The surface this nanobody covers is formed by two helices and the loops and strand beside them, a mix of charged side chains, small nonpolar patches and exposed backbone. It belongs to TusD, a DsrE-family component of the bacterial TusBCD sulfur relay complex.

Target sequence: MKILVHLTHGPSAPTQADRAFLIAKTAIEEGHQVSMFLAGAAVELMRDENLNQTLGIGETAITLRDSVNSIIEGGGKIVLSKVSCGARGIEEAELEGKKVELGMPNALVKMTVENDRVITYG

Starting nanobody: EVQLLESGGGEVQPGGSLRLSCAASGFTLSSRSSSWYRQAPGKQREWVSVITPKGGTNYAESVKGRFTISRDNAKNTLYLQMSSLRAEDTAVYYCTSFNFGYSRGEDRTSYWGQGTLVTVKP

Computed backbone of the complex, before any changes:
């Protein structure tokens, strides 16, 4: 199936952010096509300082970069709200090499319509 | 020493078929996820397909229905069966092996092959 994971929690809510990436990875491993849409504070997760952090506790204590890389390598798509990035001073140059896309609000609506299920961490 | 070696590339007419192979050594292929990527001249590398340890598969929209990923565990080899080939499928094809990572301490190194060229003649 096609699954959209919508995340609005950023570095200040590390458990919820970690769970969003965990569920995305799990869904890919189960054979689903997965897309993620990060909005609000969640776009800050793509900064290098946050990518180098370990968000989970216990069994899920891996770096966010490793989770993101696994999702991308498994064919997952990660889209960041361009509006949220602009509001937080995250420039396209900062995202270079991270294999993420930028989207306006219409992208989230389109992704919602095109996917079979939506899971929201917000 | 870990190694991935692609083979099976070559020239083919439009509508033709090819089977790519990726022989793995130094680790058990079925214990990790594996993907095919491709890179056309002057373009960025793009994901093509994934197979997971549990046998889940997914494909890029551009190849869905034409390409089939598979794994032969006894030969420790990944395959990509390509059919209905088109000019836009011309690229160097890479196999990769990676681990999603659900716990601390897992080896998360992504391994890449050297690539095999597929040319679809005009």
């Amino acid at each position: 199936m096609k699954i959209l994971v919508h995340l609005t929690h950023g570095p200040s809510a590390p458990t919820q952010a970690d769970r969003a990436f965990l569920i995305a990875k799990t869904a890919i491993e189960e054979g689903h096509q997965v897309s993620m849409f990060l909005a609000g504070a969640a776009v800050e997760l793509m900064r290098d300082e946050n990518l180098n952090q370990t968000l989970g506790i216990g069994e899920t204590a891996i770096t966010l970069r490793d989770s993101v890389n696994s999702i991308i390598e498994g064919g997952g798509k990660i889209v960041l709200s361009k509006v949220s990035c602009g509001a937080r001073g995250i420039e396209e140059a900062e995202l270079e090499g991270k294999k993420v896309e930028l989207g306006m609000p219409n992208a989230l609506v389109k992704m919602t319509v095109e996917n079979d299920r939506v899971i929201t961490y917000g | 020493e870990v190694q991935l070696l692609e083979s099976g590339g070559g020239e083919v007419q439009p509508g033709g078929s090819l089977r790519l192979s990726c022989a793995a050594s130094g680790f058990t292929l079925s214990s990790r996820s594996s993907s095919w990527y491709r890179q056309a001249p002057g373009k960025q590398r793009e994901w093509v397909s994934v197979i997971t340890p549990k046998g889940g598969t997914n494909y890029a929209e551009s190849v869905k229905g034409r390409f089939t990923i598979s794994r032969d565990n006894a030969k420790n080899t990944l395959y990509l069966q390509m059919s209905s080939l088109r000019a836009e499928d011309t690229a160097v094809y890479y196999c990769t092996s990676f681990n999603f990572g659900y716990s601390r301490g897992e080896d998360r190194t992504s391994y890449w092959g050297q690539g095999t060229l597929v040319t679809v003649k005009p």

Numbering is sequential along each chain, with no antibody scheme. Nothing here is measured in a lab: both structures and outcomes are computed predictions. Each trial mutates the best design so far, called the reference.

Trial 1 makes two mutations in the binder's CDR3 loop, Phe100→Tyr and Tyr102→His. Phe100 rests against the target's Lys25, Ile28, Glu29 and Ser70, while Tyr102 touches Leu22 and hydrogen-bonds to Glu29 and the Lys25 backbone. Set against the reference, the variant's predicted binding is far inferior. It cannot be reliably placed on the target, so no contacts explain the loss, and either mutation could be responsible.

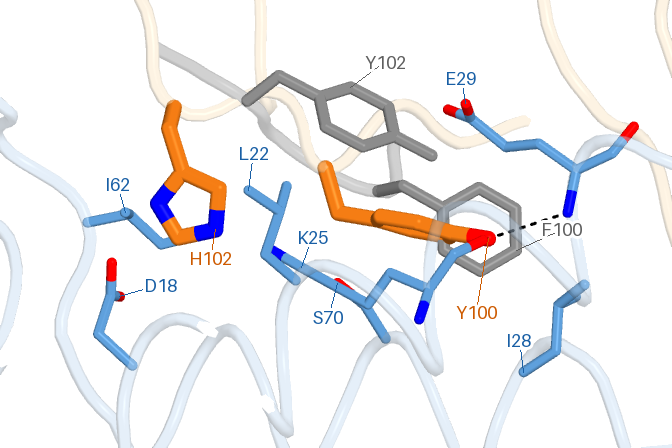
Phe100→Tyr and Tyr102→His near Lys25 and Glu29, with old side chains in gray, new ones in orange and target residues in blue. The close-ups each come from a single predicted structure, whose polar contacts are dashed; the text follows the consensus of the predictions, so the two can differ.

Trial 2 replaces the same rings with Phe100→Met and Tyr102→Met. Predicted binding improves, and the pair joins the reference. Met100 keeps contact with the target's Lys25, Ile28 and Ser70 and adds a backbone hydrogen bond to Ser70. Met102 lies along Leu22, Lys25, Thr26 and Glu29. Flexible nonpolar chains may fit these helices better than rings, though neither mutation can be credited alone.

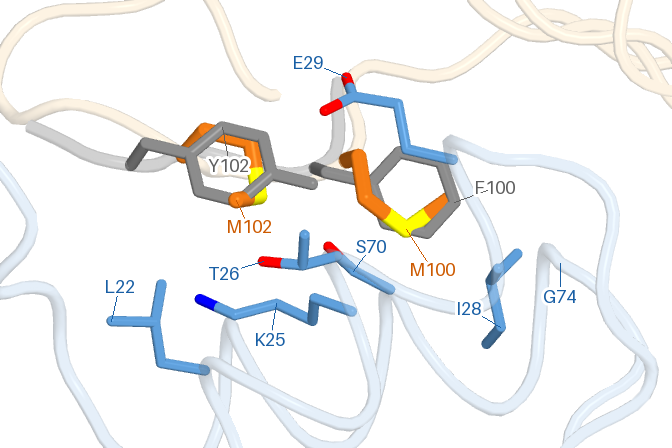
Phe100→Met and Tyr102→Met beside target Leu22, Lys25, Glu29 and Ser70.

Trial 3 is Asn58→Tyr in CDR2, where asparagine hydrogen-bonds to the target's His32 backbone and touches Gln33. This mutation is predicted to disfavor binding strongly. No dependable complex emerges, but a bulky ring may be a poor substitute for a short polar group so near the target's backbone.

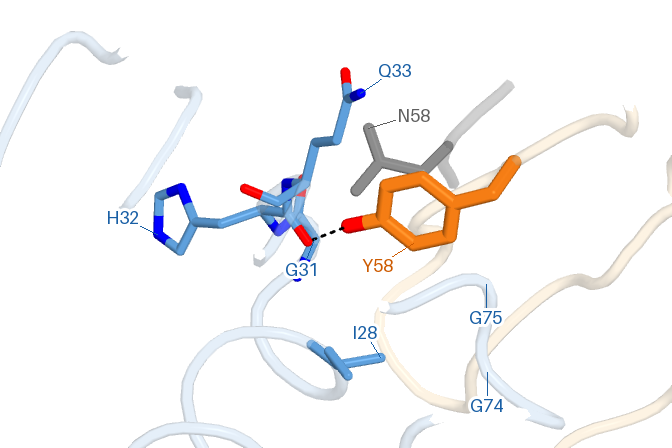
Asn58→Tyr near target Gly31, His32 and Gln33.

Trial 4 pairs Met102→Arg with Ser103→Gly. The methionine lines the target's Lys25 helix, and the serine only grazes Glu59, Thr60 and Ile62. Computed affinity comes out about even, so the reference stays. Arg102 hydrogen-bonds to the target's Thr26 and forms a salt bridge with Glu29, but the binder's Asn99, Gly101 and Arg104 lose backbone hydrogen bonds. The gains and losses may cancel.

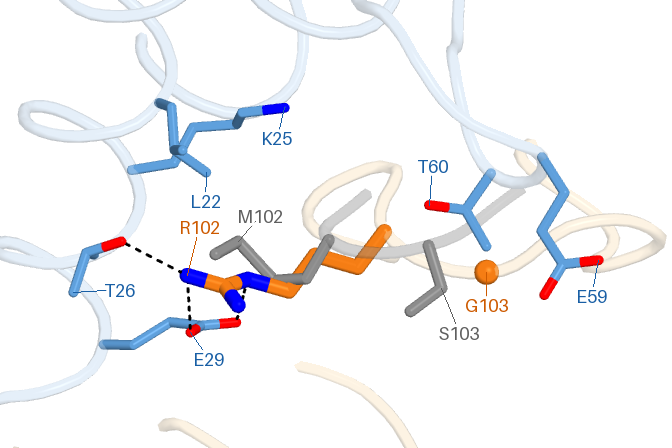
Met102→Arg and Ser103→Gly with target Thr26, Glu29 and Glu59.

Trial 5 combines Thr52→Asp in CDR2 with Arg108→Lys in CDR3. Thr52 touches the target's Glu29 and hydrogen-bonds to its backbone, while Arg108 contacts Ile62 and forms a salt bridge with Asp66. We'd expect this variant to bind far more weakly than the reference. Its position on the target is uncertain. Repulsion between the new aspartate and Glu29 is plausible, but the lysine could also contribute.

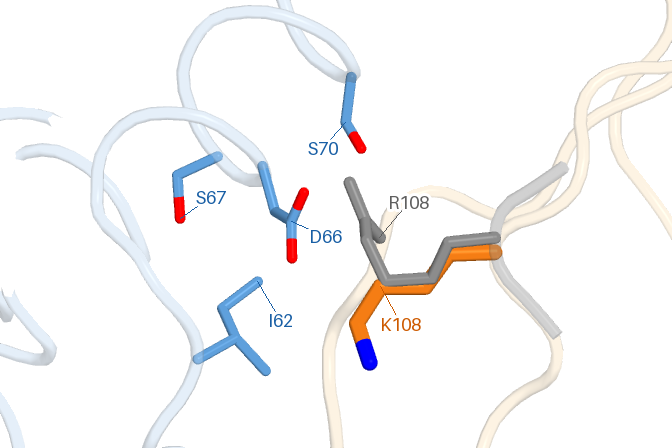
Arg108→Lys near target Ile62, Asp66 and Ser70.

Trial 6, Phe98→Arg, replaces a CDR3 ring lying over the target's Glu73 and Gly74. The variant shows sharply reduced binding in the prediction, with no trustworthy arrangement to inspect. Glycine leaves the backbone exposed, and a flat nonpolar ring probably covers it better than a charged chain, even with a glutamate nearby.

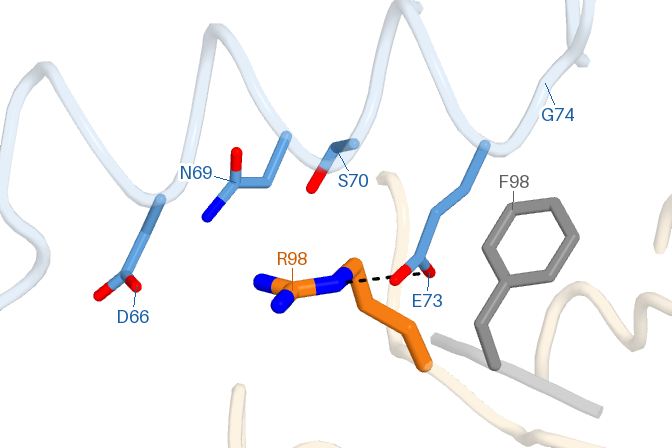
Phe98→Arg beside target Glu73 and Gly74.

Trial 7 is Gly105→Asn, at a CDR3 position with no lasting target contact. Compared with the reference, predicted binding is indistinguishable, and the mutation is left behind. The asparagine finds no stable partner either, which likely explains the indifference.

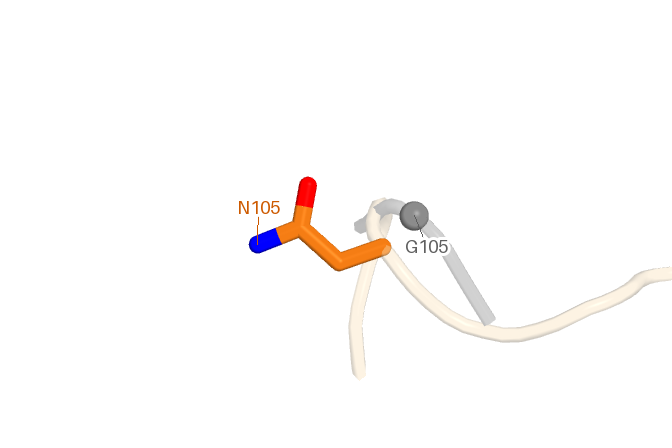
Gly105→Asn, with no target residue close enough to draw.

Trial 8 tries Arg108→Tyr, replacing the arginine that touches the target's Ile62 and pairs with Asp66. Modelled binding improves, and Tyr108 is carried forward. The ring leans on both residues without the salt bridge, while the binder's Met100 loses its hydrogen bond to Ser70. Covering this patch may matter more than matching its charge from this position.

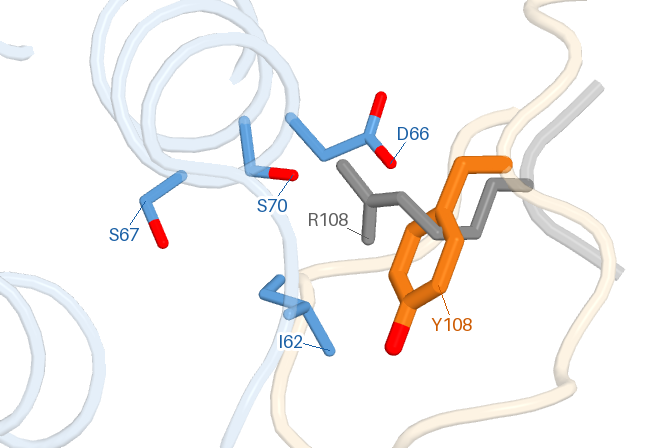
Arg108→Tyr beside target Ile62 and Asp66.

Trial 9 makes Tyr59→Asn and Met102→Lys. Tyr59, in CDR2, has no consistent contact, and Met102 now touches the target's Lys25 and Thr26. Together the mutations have a roughly neutral influence on predicted binding, and neither is kept. Lys102 reaches the target's Leu22, hydrogen-bonds to Thr26 and forms a salt bridge with Glu29, while the binder's Asn99 loses its bond to Ser70. As with arginine, the charge pair may barely repay the cost of shedding water.

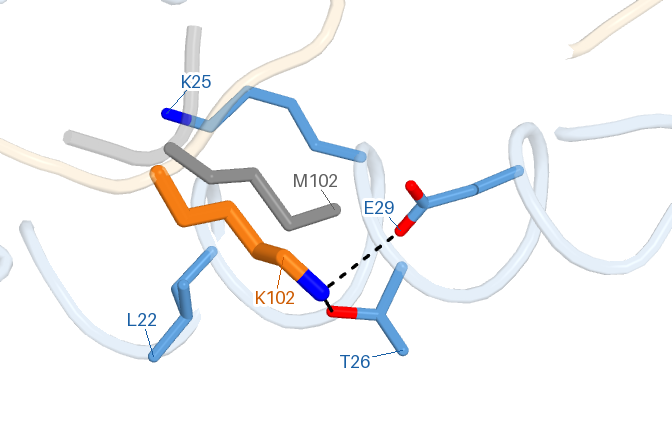
Met102→Lys with target Leu22, Thr26 and Glu29.

Trial 10 is Gly101→Pro, at a CDR3 residue whose backbone hydrogen-bonds to the target's Lys25. Predicted affinity comes out ahead, making this the reference. Proline keeps that bond and adds contact with Ile62. Elsewhere, the binder's Thr96 gains a hydrogen bond to the target's Glu73, its Asp107 sits close to Asp66, and some other loop contacts disappear. Proline's restricted backbone may hold the loop in a useful shape.

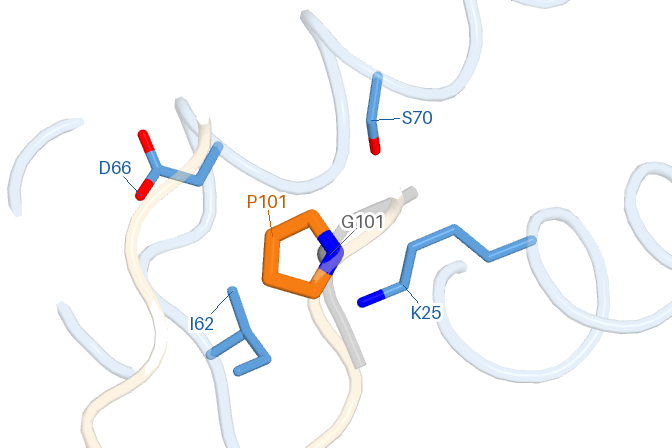
Gly101→Pro near target Lys25 and Ile62.

Trial 11 combines Arg104→His and Asp107→Asn in CDR3. Arg104 hydrogen-bonds to the target's backbone at Gly58 and Glu59, and Asp107 faces the like-charged Asp66. We'd expect binding on par with the reference, which stands. His104 keeps the Glu59 contacts but loses the Gly58 bond, and Asn107 only brushes Asp66. Relief from repulsion may offset the lost bond.

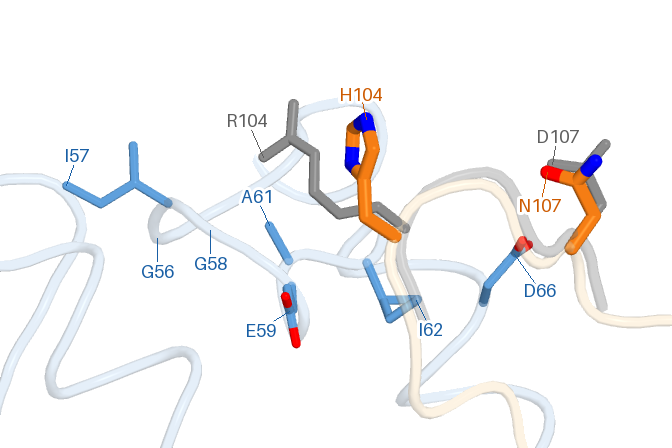
Arg104→His and Asp107→Asn with target Gly58, Glu59 and Asp66.

Trial 12 makes Met100→Ile and Asp107→Arg. Met100 touches the target's Lys25, Ile28, Glu29, Ser70 and Ile71, and Asp107 still faces Asp66. The variant shows improved predicted binding and becomes the reference. Ile100 contacts just Lys25 and Ser70, while Arg107 forms a salt bridge with Asp66. Turning repulsion into attraction is an appealing explanation, but the isoleucine's share cannot be separated out.

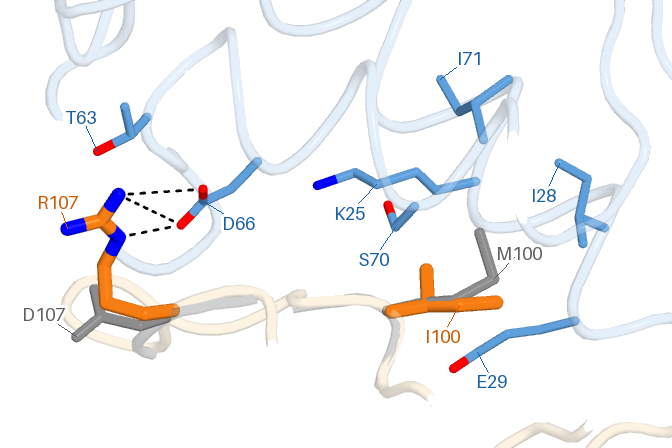
Met100→Ile and Asp107→Arg near target Lys25, Asp66 and Ser70.

Trial 13 applies Asn58→Tyr to this newer reference, where asparagine still meets the target's His32 backbone and Gln33. In the comparison, modelled binding is inferior. Tyrosine lies across Gly31, His32 and Gln33 and bonds to the Gly31 backbone, but the binder's Tyr37 and Thr52 lose their hydrogen bonds to the target. The ring seems to fit at its neighbors' expense.

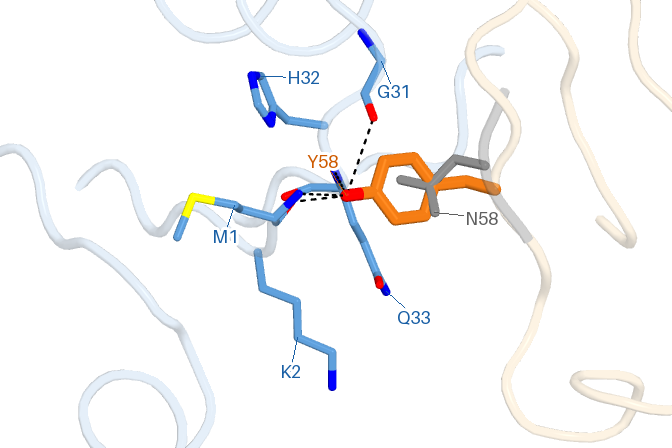
Asn58→Tyr beside target Gly31, His32 and Gln33.

Trial 14, Met102→Gly, removes a side chain touching the target's Lys25, Thr26 and Glu29. Predicted binding suffers. Glycine merely skims Ile62, and the binder's Arg104 loses its hold on the target's Gly56, Ile57 and Gly58. A long side chain here probably both covers the helix and steadies the loop.

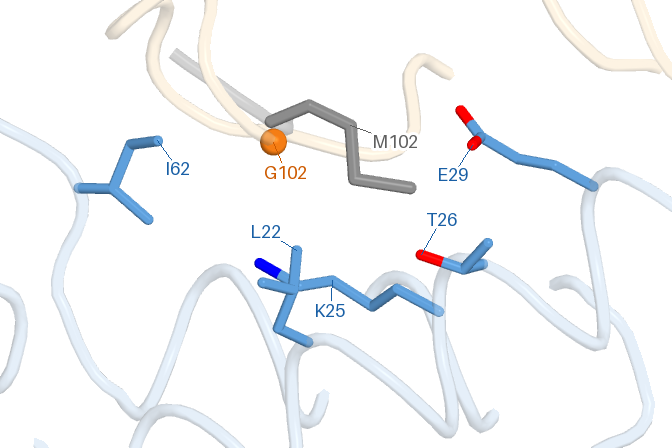
Met102→Gly with target Lys25, Thr26, Glu29 and Ile62.

Trial 15 is Pro101→Leu, replacing the proline that bonds to the target's Lys25 and touches Ile62. The mutation is predicted to disfavor binding. Leucine settles against Lys25 and Glu29, while the binder's Met102 loses its contacts with that helix. This suggests that proline's value lies more in loop shape than in nonpolar bulk.

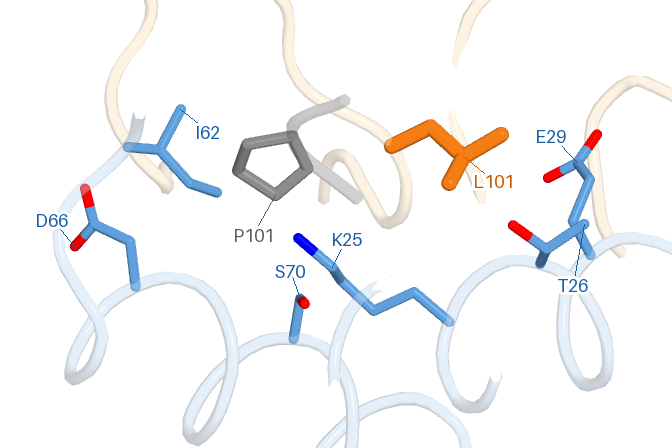
Pro101→Leu near target Lys25, Glu29 and Ile62.

Trial 16 makes Thr96→Asn at the base of CDR3, where threonine hydrogen-bonds to the target's Glu73. Computed affinity comes out far behind. Asparagine still touches Glu73 but makes no hydrogen bond, perhaps because its amide cannot match the position of threonine's hydroxyl.

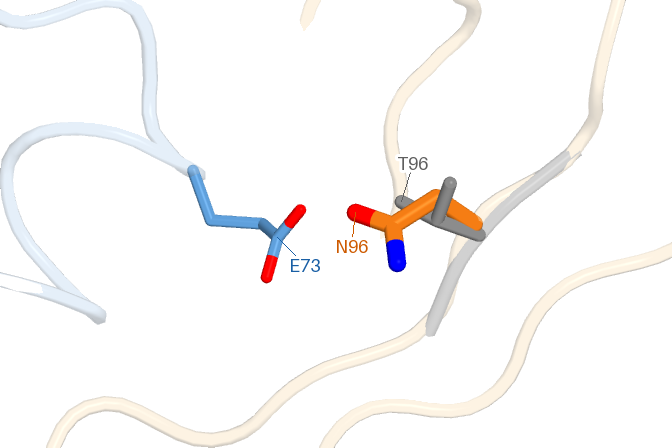
Thr96→Asn beside target Glu73.

Trial 17 is Thr52→Arg, at the threonine bonded to the target's Glu29 backbone. We'd expect binding to be much weaker than the reference's. Arginine bonds to the Ile28 backbone and touches Glu29 and Gly31, but the binder's Asn58 loses contact with His32 and Gln33. The long side chain appears to crowd a closely fitted CDR2.

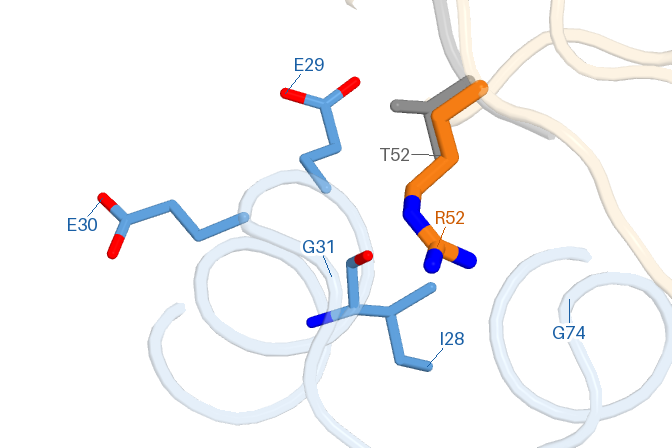
Thr52→Arg with target Ile28, Glu29 and Gly31.

The best design overall comes from trial 12 and is predicted to bind far better than the starting nanobody. Relative to that start, it carries Phe100→Ile, Gly101→Pro, Tyr102→Met, Asp107→Arg and Arg108→Tyr.

Final sequence: EVQLLESGGGEVQPGGSLRLSCAASGFTLSSRSSSWYRQAPGKQREWVSVITPKGGTNYAESVKGRFTISRDNAKNTLYLQMSSLRAEDTAVYYCTSFNIPMSRGERYTSYWGQGTLVTVKP

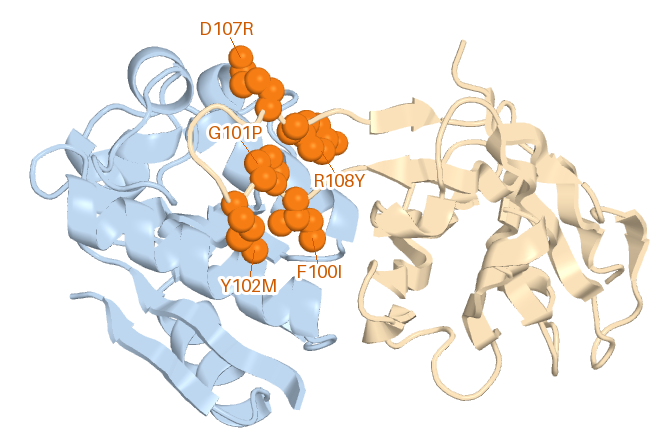
The final complex, with the target in pale blue, the binder in pale orange and side chains that differ from the start as orange spheres.

Against TusD, the predictions favor small polar residues where the fit is close: Thr52 and Asn58 for the target's backbone at Glu29 and His32, and Thr96 for Glu73. They also favor Phe98's ring over the target's Glu73 and Gly74. The binder's Ser35, Tyr37, Trp47, Val50 and Ser110 contact that same region, though no trial varies them.

Further along CDR3, the favored pattern is a nonpolar, nonaromatic residue at 100, proline at 101 and a long side chain at 102, where variants with lysine or arginine do about as well as methionine. Arg104 holds the target's loop around Glu59, and the target's Asp66 is best met by Arg107 alongside Tyr108. The preferences at 100 and 107 rest on paired mutations, so they are less certain.

The predictions argue against bulk at 52 or 58, arginine at 98, leucine at 101, glycine at 102 and losing the hydrogen bond at 96. On this surface, a new contact tends not to pay if it dislodges the neighboring ones.